# Side-chain choices in a minibinder for a DUF4365 protein

The target is a bacterial DUF4365 domain-containing protein.

Target sequence: MHANDRKARFSLAYINAVAACAGFDVVEPKVDIDSVDGMLIAHRGRRPRLEFQAKATARDVVGDEVVTFPLSLKNYDDLRMDVIVPRLLILVVLPQREEDWLTHGEDALILRHCGYWHSLAGASERENSARVTVHIPRAQRFTPEMLRTMMSWIDAKGCL

Starting minibinder: SLEAMYRRALAQLEEKQRRADREGESERRRQTIKAMLAFVDEQKGKVSIETAVGGLQFFLQLLR

Structure prediction before any mutation:
Amino acid sequence: MHANDRKARFSLAYINAVAACAGFDVVEPKVDIDSVDGMLIAHRGRRPRLEFQAKATARDVVGDEVVTFPLSLKNYDDLRMDVIVPRLLILVVLPQREEDWLTHGEDALILRHCGYWHSLAGASERENSARVTVHIPRAQRFTPEMLRTMMSWIDAKGCL
Amino acid sequence: SLEAMYRRALAQLEEKQRRADREGESERRRQTIKAMLAFVDEQKGKVSIETAVGGLQFFLQLLR
């Protein structure tokens, strides 16, 4: 398995761990047509849904206040569209060395380092570029509590 | 600090409400912002300050 494929699988594992702790299911589409790697699913309430594109990077992208990431124009355009089911970019920042991604012992399993979420809904069109650099607020950590909060809002409001 | 970020983000959402009222934006948009502010208020004290900031950032991103 190529290193980029291992990064992608590890980032999905990270997202699945957070979803499990939040009490949500994750489904993965069989085809990747519109930049959706998975959907977060509630099995209670009004059954809120949340779609995501997962990205992984081992690069030094975490600044003091923002995390930066170059997104393909296709991914940017797909994630900024006005859609019924909300969509997130989820960026999982990994250690440079693969052996540091996961530390395990009898007391803990540590997945390094952190996932960050971002909504691009309604973001401006970008022209003359194959890549769009997105600036993710560093405070937007993809935690179980944050995920539950987003899903509670979606549950309360539906397709507003 | 997270407290300062919370106050700034809340002020931005409140300004979007005032602008929507002043500029006669759609009823749907005005009601959405009103519901977002009510949700933020209901969540106060029930979630960590980090999550409260995240919730406001989520709303500001959804509103553009």
């Amino acid at each position: 398995m190529h290193a980029n494929d291992r990064k992608a699988r590890f980032s999905l594992a990270y997202i699945n761990a957070v979803a499990a702790c939040a009490g949500f299911d994750v489904v993965e589409p069989k085809v990747d047509i519109d930049s959706v790697d998975g959907m977060l699913i509630a099995h209670r309430g009004r059954r809120p849904r949340l779609e995501f594109q997962a990205k992984a990077t081992a690069r030094d992208v975490v600044g003091d206040e923002v995390v930066t990431f170059p997104l393909s124009l296709k991914n940017y355009d797909d994630l900024r569209m006005d859609v019924i089911v909300p969509r997130l970019l989820i960026l999982v920042v990994l250690p440079q060395r693969e052996e540091d991604w996961l530390t395990h012992g009898e007391d803990a399993l540590i997945l390094r380092h952190c996932g960050y979420w971002h909504s691009l809904a309604g973001a401006s069109e970008r022209e003359n570029s194959a890549r769009v650099t997105v600036h993710i607020p560093r405070a937007q950590r993809f935690t179980p509590e944050m995920l539950r909060t987003m899903m509670s809002w979606i549950d309360a409001k539906g397709c507003l | 600090s997270l407290e300062a970020m919370y106050r700034r983000a809340l002020a931005q959402l409140e300004e979007k409400q005032r602008r929507a009222d002043r500029e006669g934006e759609s009823e749907r948009r005005r009601q959405t912002i009103k519901a977002m502010l009510a949700f933020v208020d209901e969540q106060k004290g029930k979630v960590s300050i980090e999550t409260a900031v995240g919730g406001l950032q989520f709303f500001l991103q959804l509103l553009r």

Every structure described here, and every gain, loss or lack of change, is a computational estimate and not a measurement.

## Helix 3 near the target's Ser119

The first variant is Q61M. Gln61, in the binder's third helix, packs against the target's His118 and Ser119, and it hydrogen-bonds to the Ser119 backbone and to Gln140. The predicted effect is strongly negative, so the starting design remains the incumbent, the best design so far. Met61 retains only the packing against Ser119. Methionine is similar to glutamine in size but has no amide, so the likely cost is the loss of hydrogen bonding.

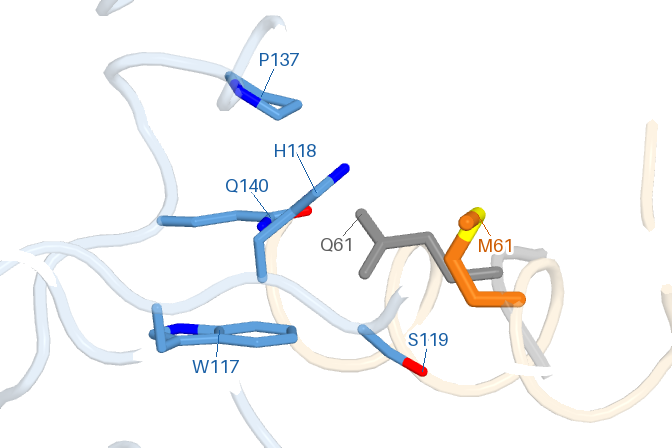
Q61M beside target Trp117, His118, Ser119, Pro137 and Gln140, with the old side chain in gray, the new one in orange and the target's residues in blue. The close-ups each come from a single predicted structure, whose polar contacts are dashed; the text counts only contacts that most of the models share.

## The region facing Glu145 and Arg141

V47A shortens a side chain in the binder's loop between helices 2 and 3, where Val47 packs against Glu145 of a target helix. The variant is inferior by the score and is set aside. Ala47 only grazes Glu145. Even a charged residue such as glutamate offers a short hydrocarbon stem to pack against, and alanine is probably too small to cover it.

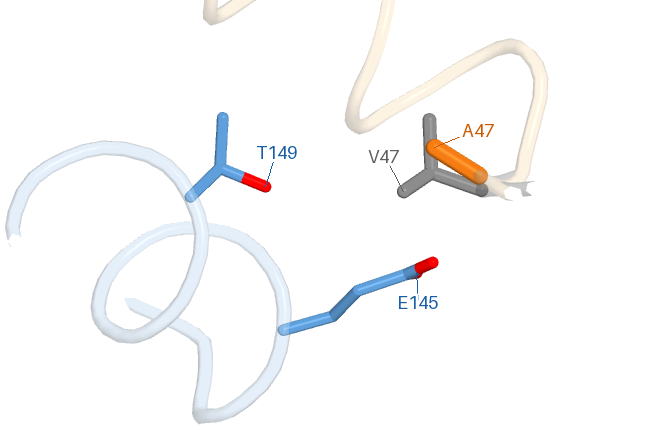
V47A, with target Glu145 and Thr149.

S48N changes the next loop residue. The binder's Ser48 hydrogen-bonds to Glu145 through both its backbone and its side chain. Here the predicted effect is large and negative, and the incumbent stands. The variant has no reliable modelled placement on the target, so its contacts cannot be read. Asparagine can donate hydrogen bonds, but its donor lies farther from the backbone than serine's hydroxyl, which may prevent side chain and backbone from engaging Glu145 together.

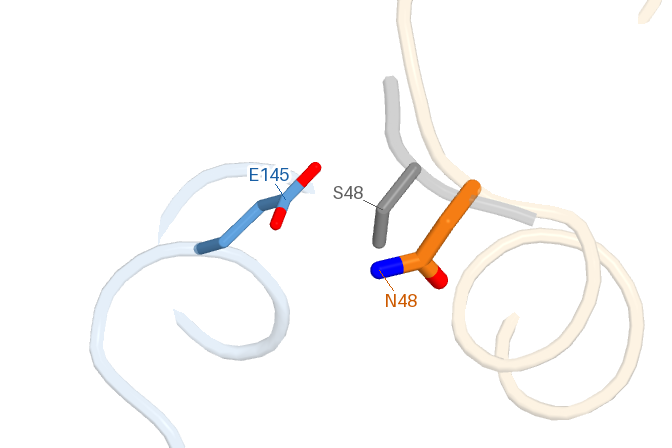
S48N, with target Glu145.

S48T replaces the same serine, with its hydrogen bonds to Glu145, by threonine. This variant is superior by the score and becomes the incumbent. Thr48 preserves the backbone and side-chain hydrogen bonds and also packs against Glu145. The likely explanation is that threonine holds its hydroxyl at the same distance from the backbone as serine does, while its extra methyl group adds contact surface.

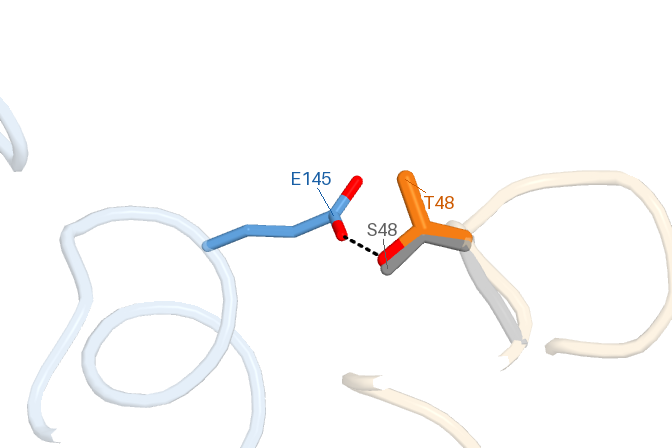
S48T, with target Glu145.

E50R reverses a charge near the start of helix 3, where the binder's Glu50 forms a salt bridge with Arg141 in a target loop. The result is far inferior by the score, and Glu50 stays. No dependable binding arrangement emerges. Presumably the loss of the salt bridge is costly, and setting one arginine opposite another may add repulsion.

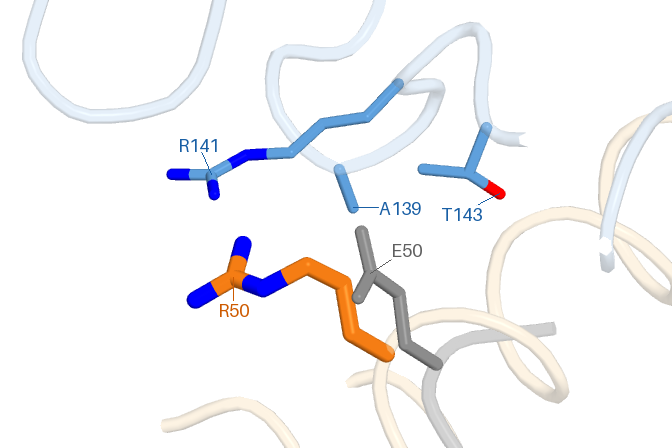
E50R, with target Ala139, Arg141 and Thr143.

V47D puts an acidic side chain in place of the binder valine that rests on Glu145. Its predicted effect is strongly negative, and it is not kept. The modelled complex is too uncertain to show new contacts. Aspartate gives up valine's nonpolar surface and would bring a negative charge close to the target's glutamate, which could explain why it fares worse than alanine.

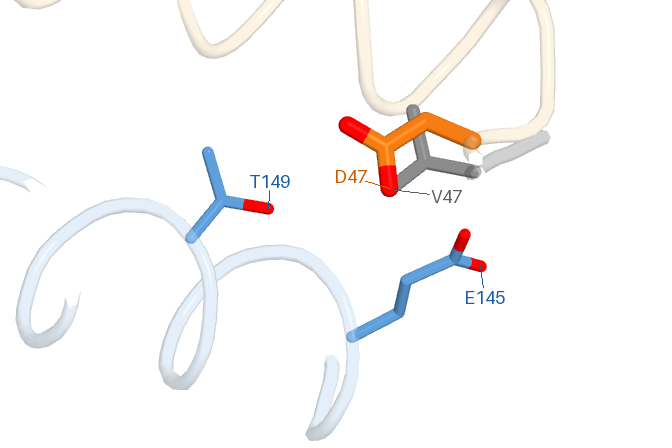
V47D, with target Glu145 and Thr149.

E50Q swaps Glu50, the binder's salt-bridge partner for Arg141, for its neutral amide counterpart. By the score, the variant is far inferior to the incumbent, and its position on the target is unresolved. Glutamine has nearly the same shape as glutamate and should not repel arginine. Taken with E50R, this suggests that the negative charge itself matters and that a polar group of the right length is not enough.

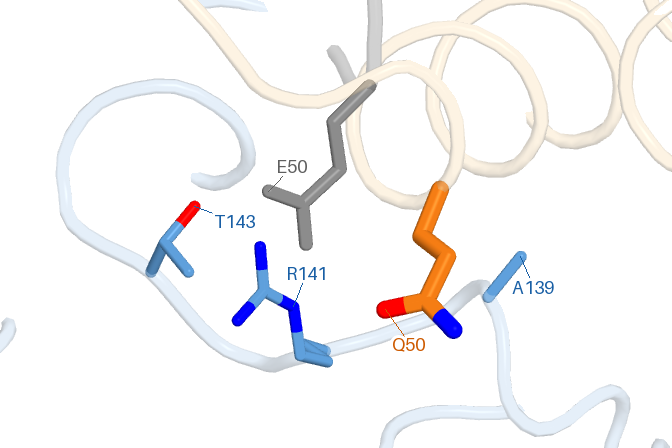
E50Q, with target Ala139, Arg141 and Thr143.

T48V exchanges a hydroxyl for a methyl group at the binder's Thr48, which both hydrogen-bonds to Glu145 and packs against it. A large negative effect is predicted, so threonine remains. No trustworthy docked structure is obtained. Because valine closely matches threonine in shape, the comparison points to the hydroxyl as the feature needed. Serine and threonine often cap the start of a helix, so that hydroxyl may also help to organize helix 3.

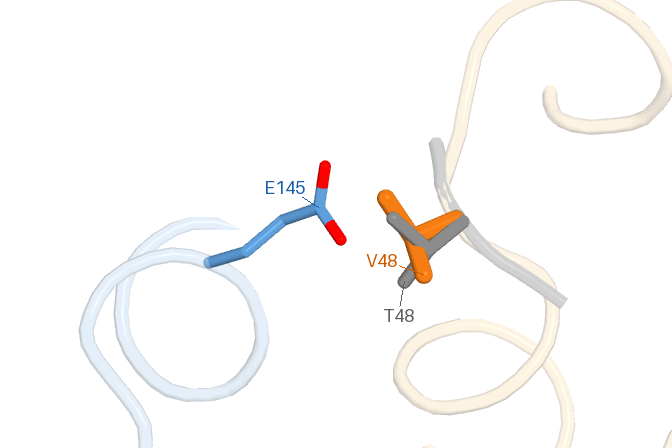
T48V, overlaid on the incumbent's pose, with target Glu145.

## The surface around Trp153

F59Y adds a hydroxyl to Phe59, a residue of binder helix 3 that packs against Trp153 in a target helix. The variant is inferior by a wide margin in the score and is dropped. With no clear placement predicted, the cause is uncertain. One possibility is that the hydroxyl enters a snug, nonpolar space where it has neither room nor a hydrogen-bond partner.

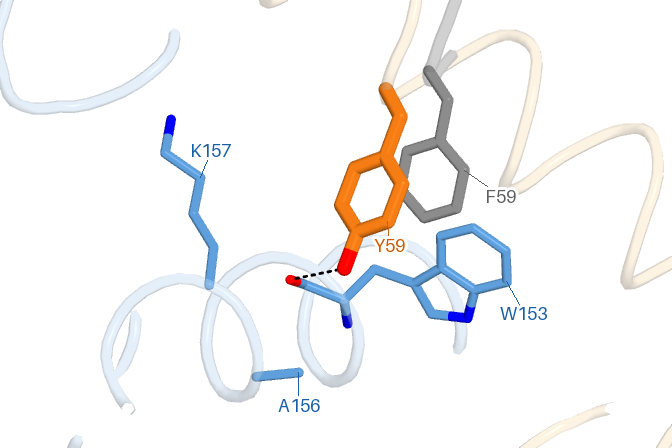
F59Y, with target Trp153, Ala156 and Lys157.

M36N alters binder helix 2, where Met36 also lies against Trp153. The predicted effect is sharply negative, leaving the incumbent unchanged, and the variant finds no well-defined position on the target. Methionine's long, flexible, nonpolar chain can mold itself to an indole ring. Asparagine is shorter and polar, so it probably cannot supply the same cover.

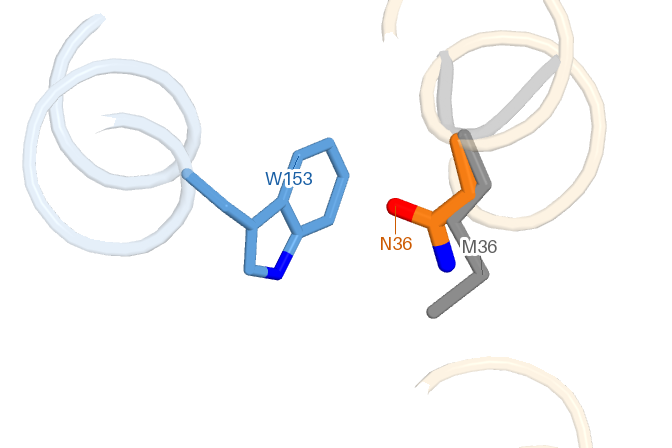
M36N, overlaid on the incumbent's pose, with target Trp153.

## The loop between helices 2 and 3

V47Y introduces an aromatic ring where the binder's Val47 packs against Glu145. This variant is much inferior by the score and is discarded. Its contacts cannot be assigned with confidence, but tyrosine may be too bulky for the space. Since smaller, charged and larger replacements all lose to valine, position 47 appears to suit a compact, branched, nonpolar side chain.

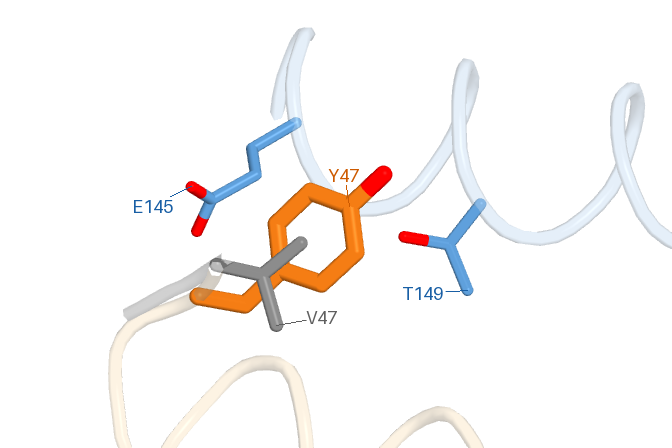
V47Y, with target Glu145 and Thr149.

K46F replaces the binder's Lys46, a loop residue that makes only glancing contact with Glu145. The predicted effect is negative and large, so lysine is retained. The modelling yields no settled complex, and so slight an original contact does not explain the result. Lysine might contribute a longer-range attraction to Glu145, or phenylalanine might disturb the loop, but neither idea is established.

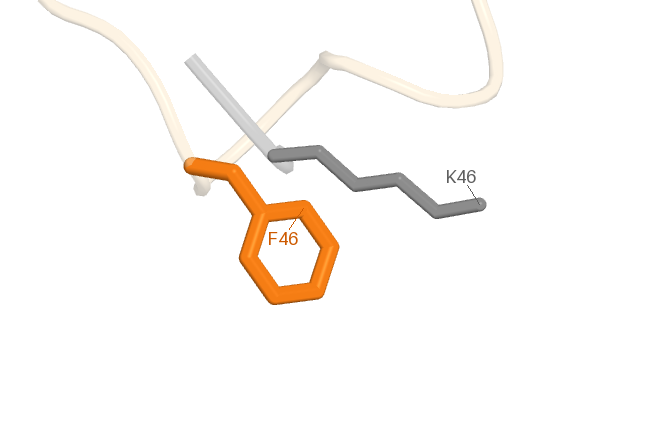
K46F, with no target residue close enough to be drawn.

## The middle of helix 3

G55F adds a large side chain at the binder's Gly55, which only brushes the target's Met146. By the score it is far inferior, and glycine stays. Phe55 does pack against Thr149 and Met150, but the binder shifts on the target. Its Thr51 loses packing against Glu145 and Met146, and its Gln57 loses packing against Gln140. The ring seems to act as a wedge where glycine allows a close approach. New contacts at one position must be weighed against what they displace elsewhere.

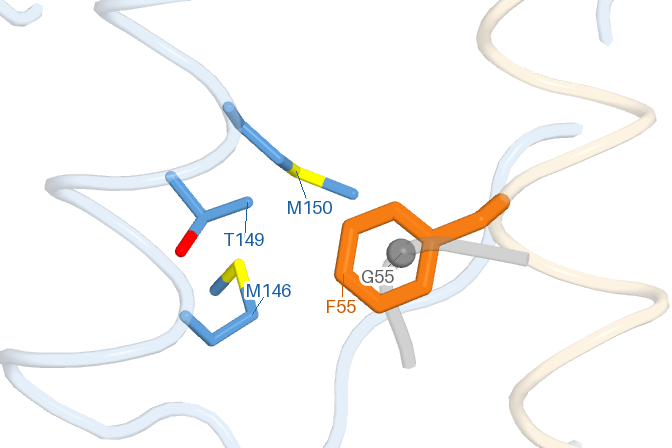
G55F, with target Met146, Thr149 and Met150.

F58W enlarges the binder's Phe58, which packs against Trp117 in a target strand and Met150 in a target helix. The predicted effect is positive, and this variant, which also carries Thr48, becomes the incumbent. Trp58 keeps those contacts and reaches Trp153 and Ile154 as well. The indole probably fills nonpolar space that the smaller ring leaves open. In contrast to position 55, this site appears to have room for added bulk.

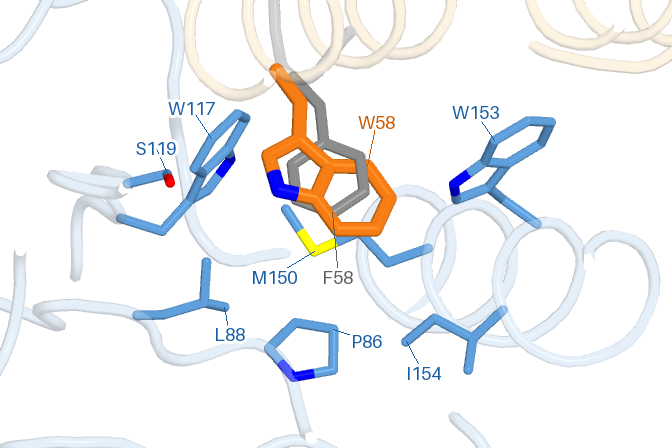
F58W, with target Pro86, Leu88, Trp117, Ser119, Met150, Trp153 and Ile154.

Q57L changes the neighboring binder residue, Gln57, which packs against the target's Gln140. The variant is superior by the score and takes over as incumbent, retaining Thr48 and Trp58. Leu57 still contacts Gln140 and now also packs against Pro137, whose nonpolar ring is a plausible match for leucine. Unlike Gln61, Gln57 has no modelled hydrogen bond to the target, which may be why its amide can be spared.

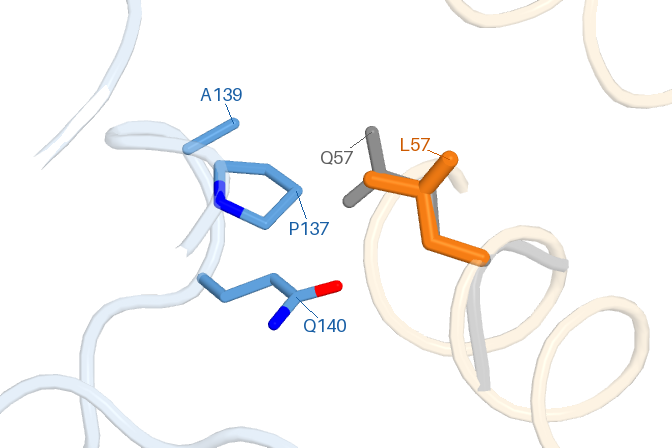
Q57L, with target Pro137, Ala139 and Gln140.

## Helix 1

M5S shortens Met5, in the binder's first helix, which packs against Ala139 in a target loop. The predicted effect is essentially neutral, and the incumbent keeps its methionine. Ser5 makes no consistent contact with the target. The contact with Ala139 therefore seems to contribute little, showing that a residue can touch the target without doing much for predicted binding.

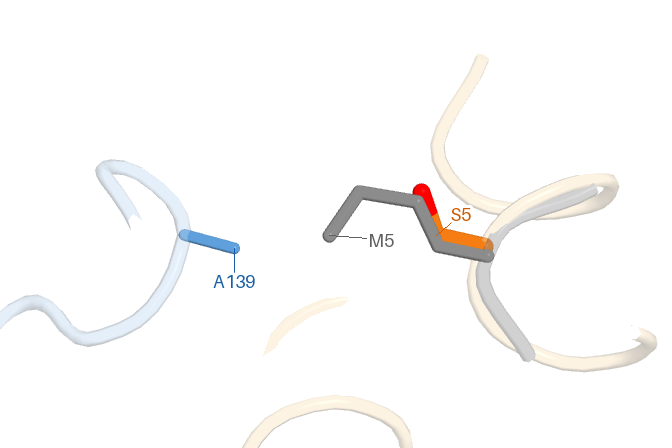
M5S, with target Ala139.

## What this target wants from a binder

The best design overall carries S48T/Q57L/F58W. It is far superior to the starting design by the score, and its interface is predicted with confidence.

Final minibinder: SLEAMYRRALAQLEEKQRRADREGESERRRQTIKAMLAFVDEQKGKVTIETAVGGLLWFLQLLR

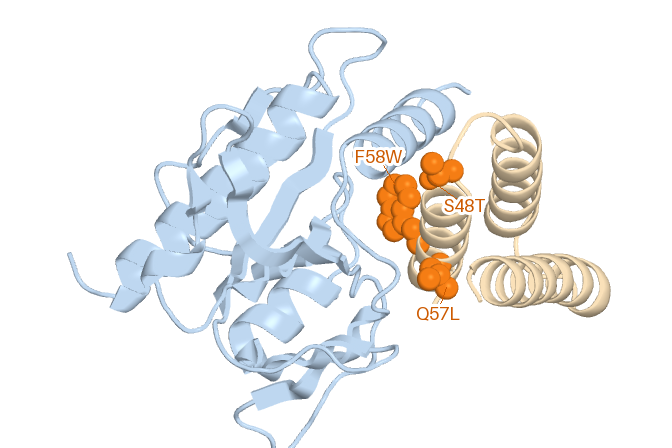
The whole final complex, with the target in pale blue, the binder in pale orange and the side chains that differ from the start as orange spheres.

The predictions favor nonpolar cover for the target's Trp117, Met150, Trp153 and Ile154. Tryptophan at binder position 58 reaches all four, while Met36 and Phe59 add packing against Trp153. Nearby, leucine at position 57 suits Pro137. The binder's Ala35, Phe39, Thr51 and Arg64 also contact the target in the model, but they are never mutated, so their individual importance is untested.

Around this nonpolar patch, the predictions favor closely matched polar groups. Position 48 needs a short hydroxyl-bearing side chain for the target's Glu145, preferably threonine, with a compact valine beside it at 47. Position 50 needs a negative charge for Arg141, and position 61 does better with glutamine, whose amide can hydrogen-bond to the Ser119 backbone and Gln140. Position 5 appears tolerant, at least of serine.

The predictions argue against removing those hydrogen bonds or that charge, introducing polar groups at 36 or 59, and shrinking or acidifying position 47. They also disfavor aromatic rings at 46, 47 and 55. Extra nonpolar surface is favored where it extends the modelled packing while preserving the contacts already in place.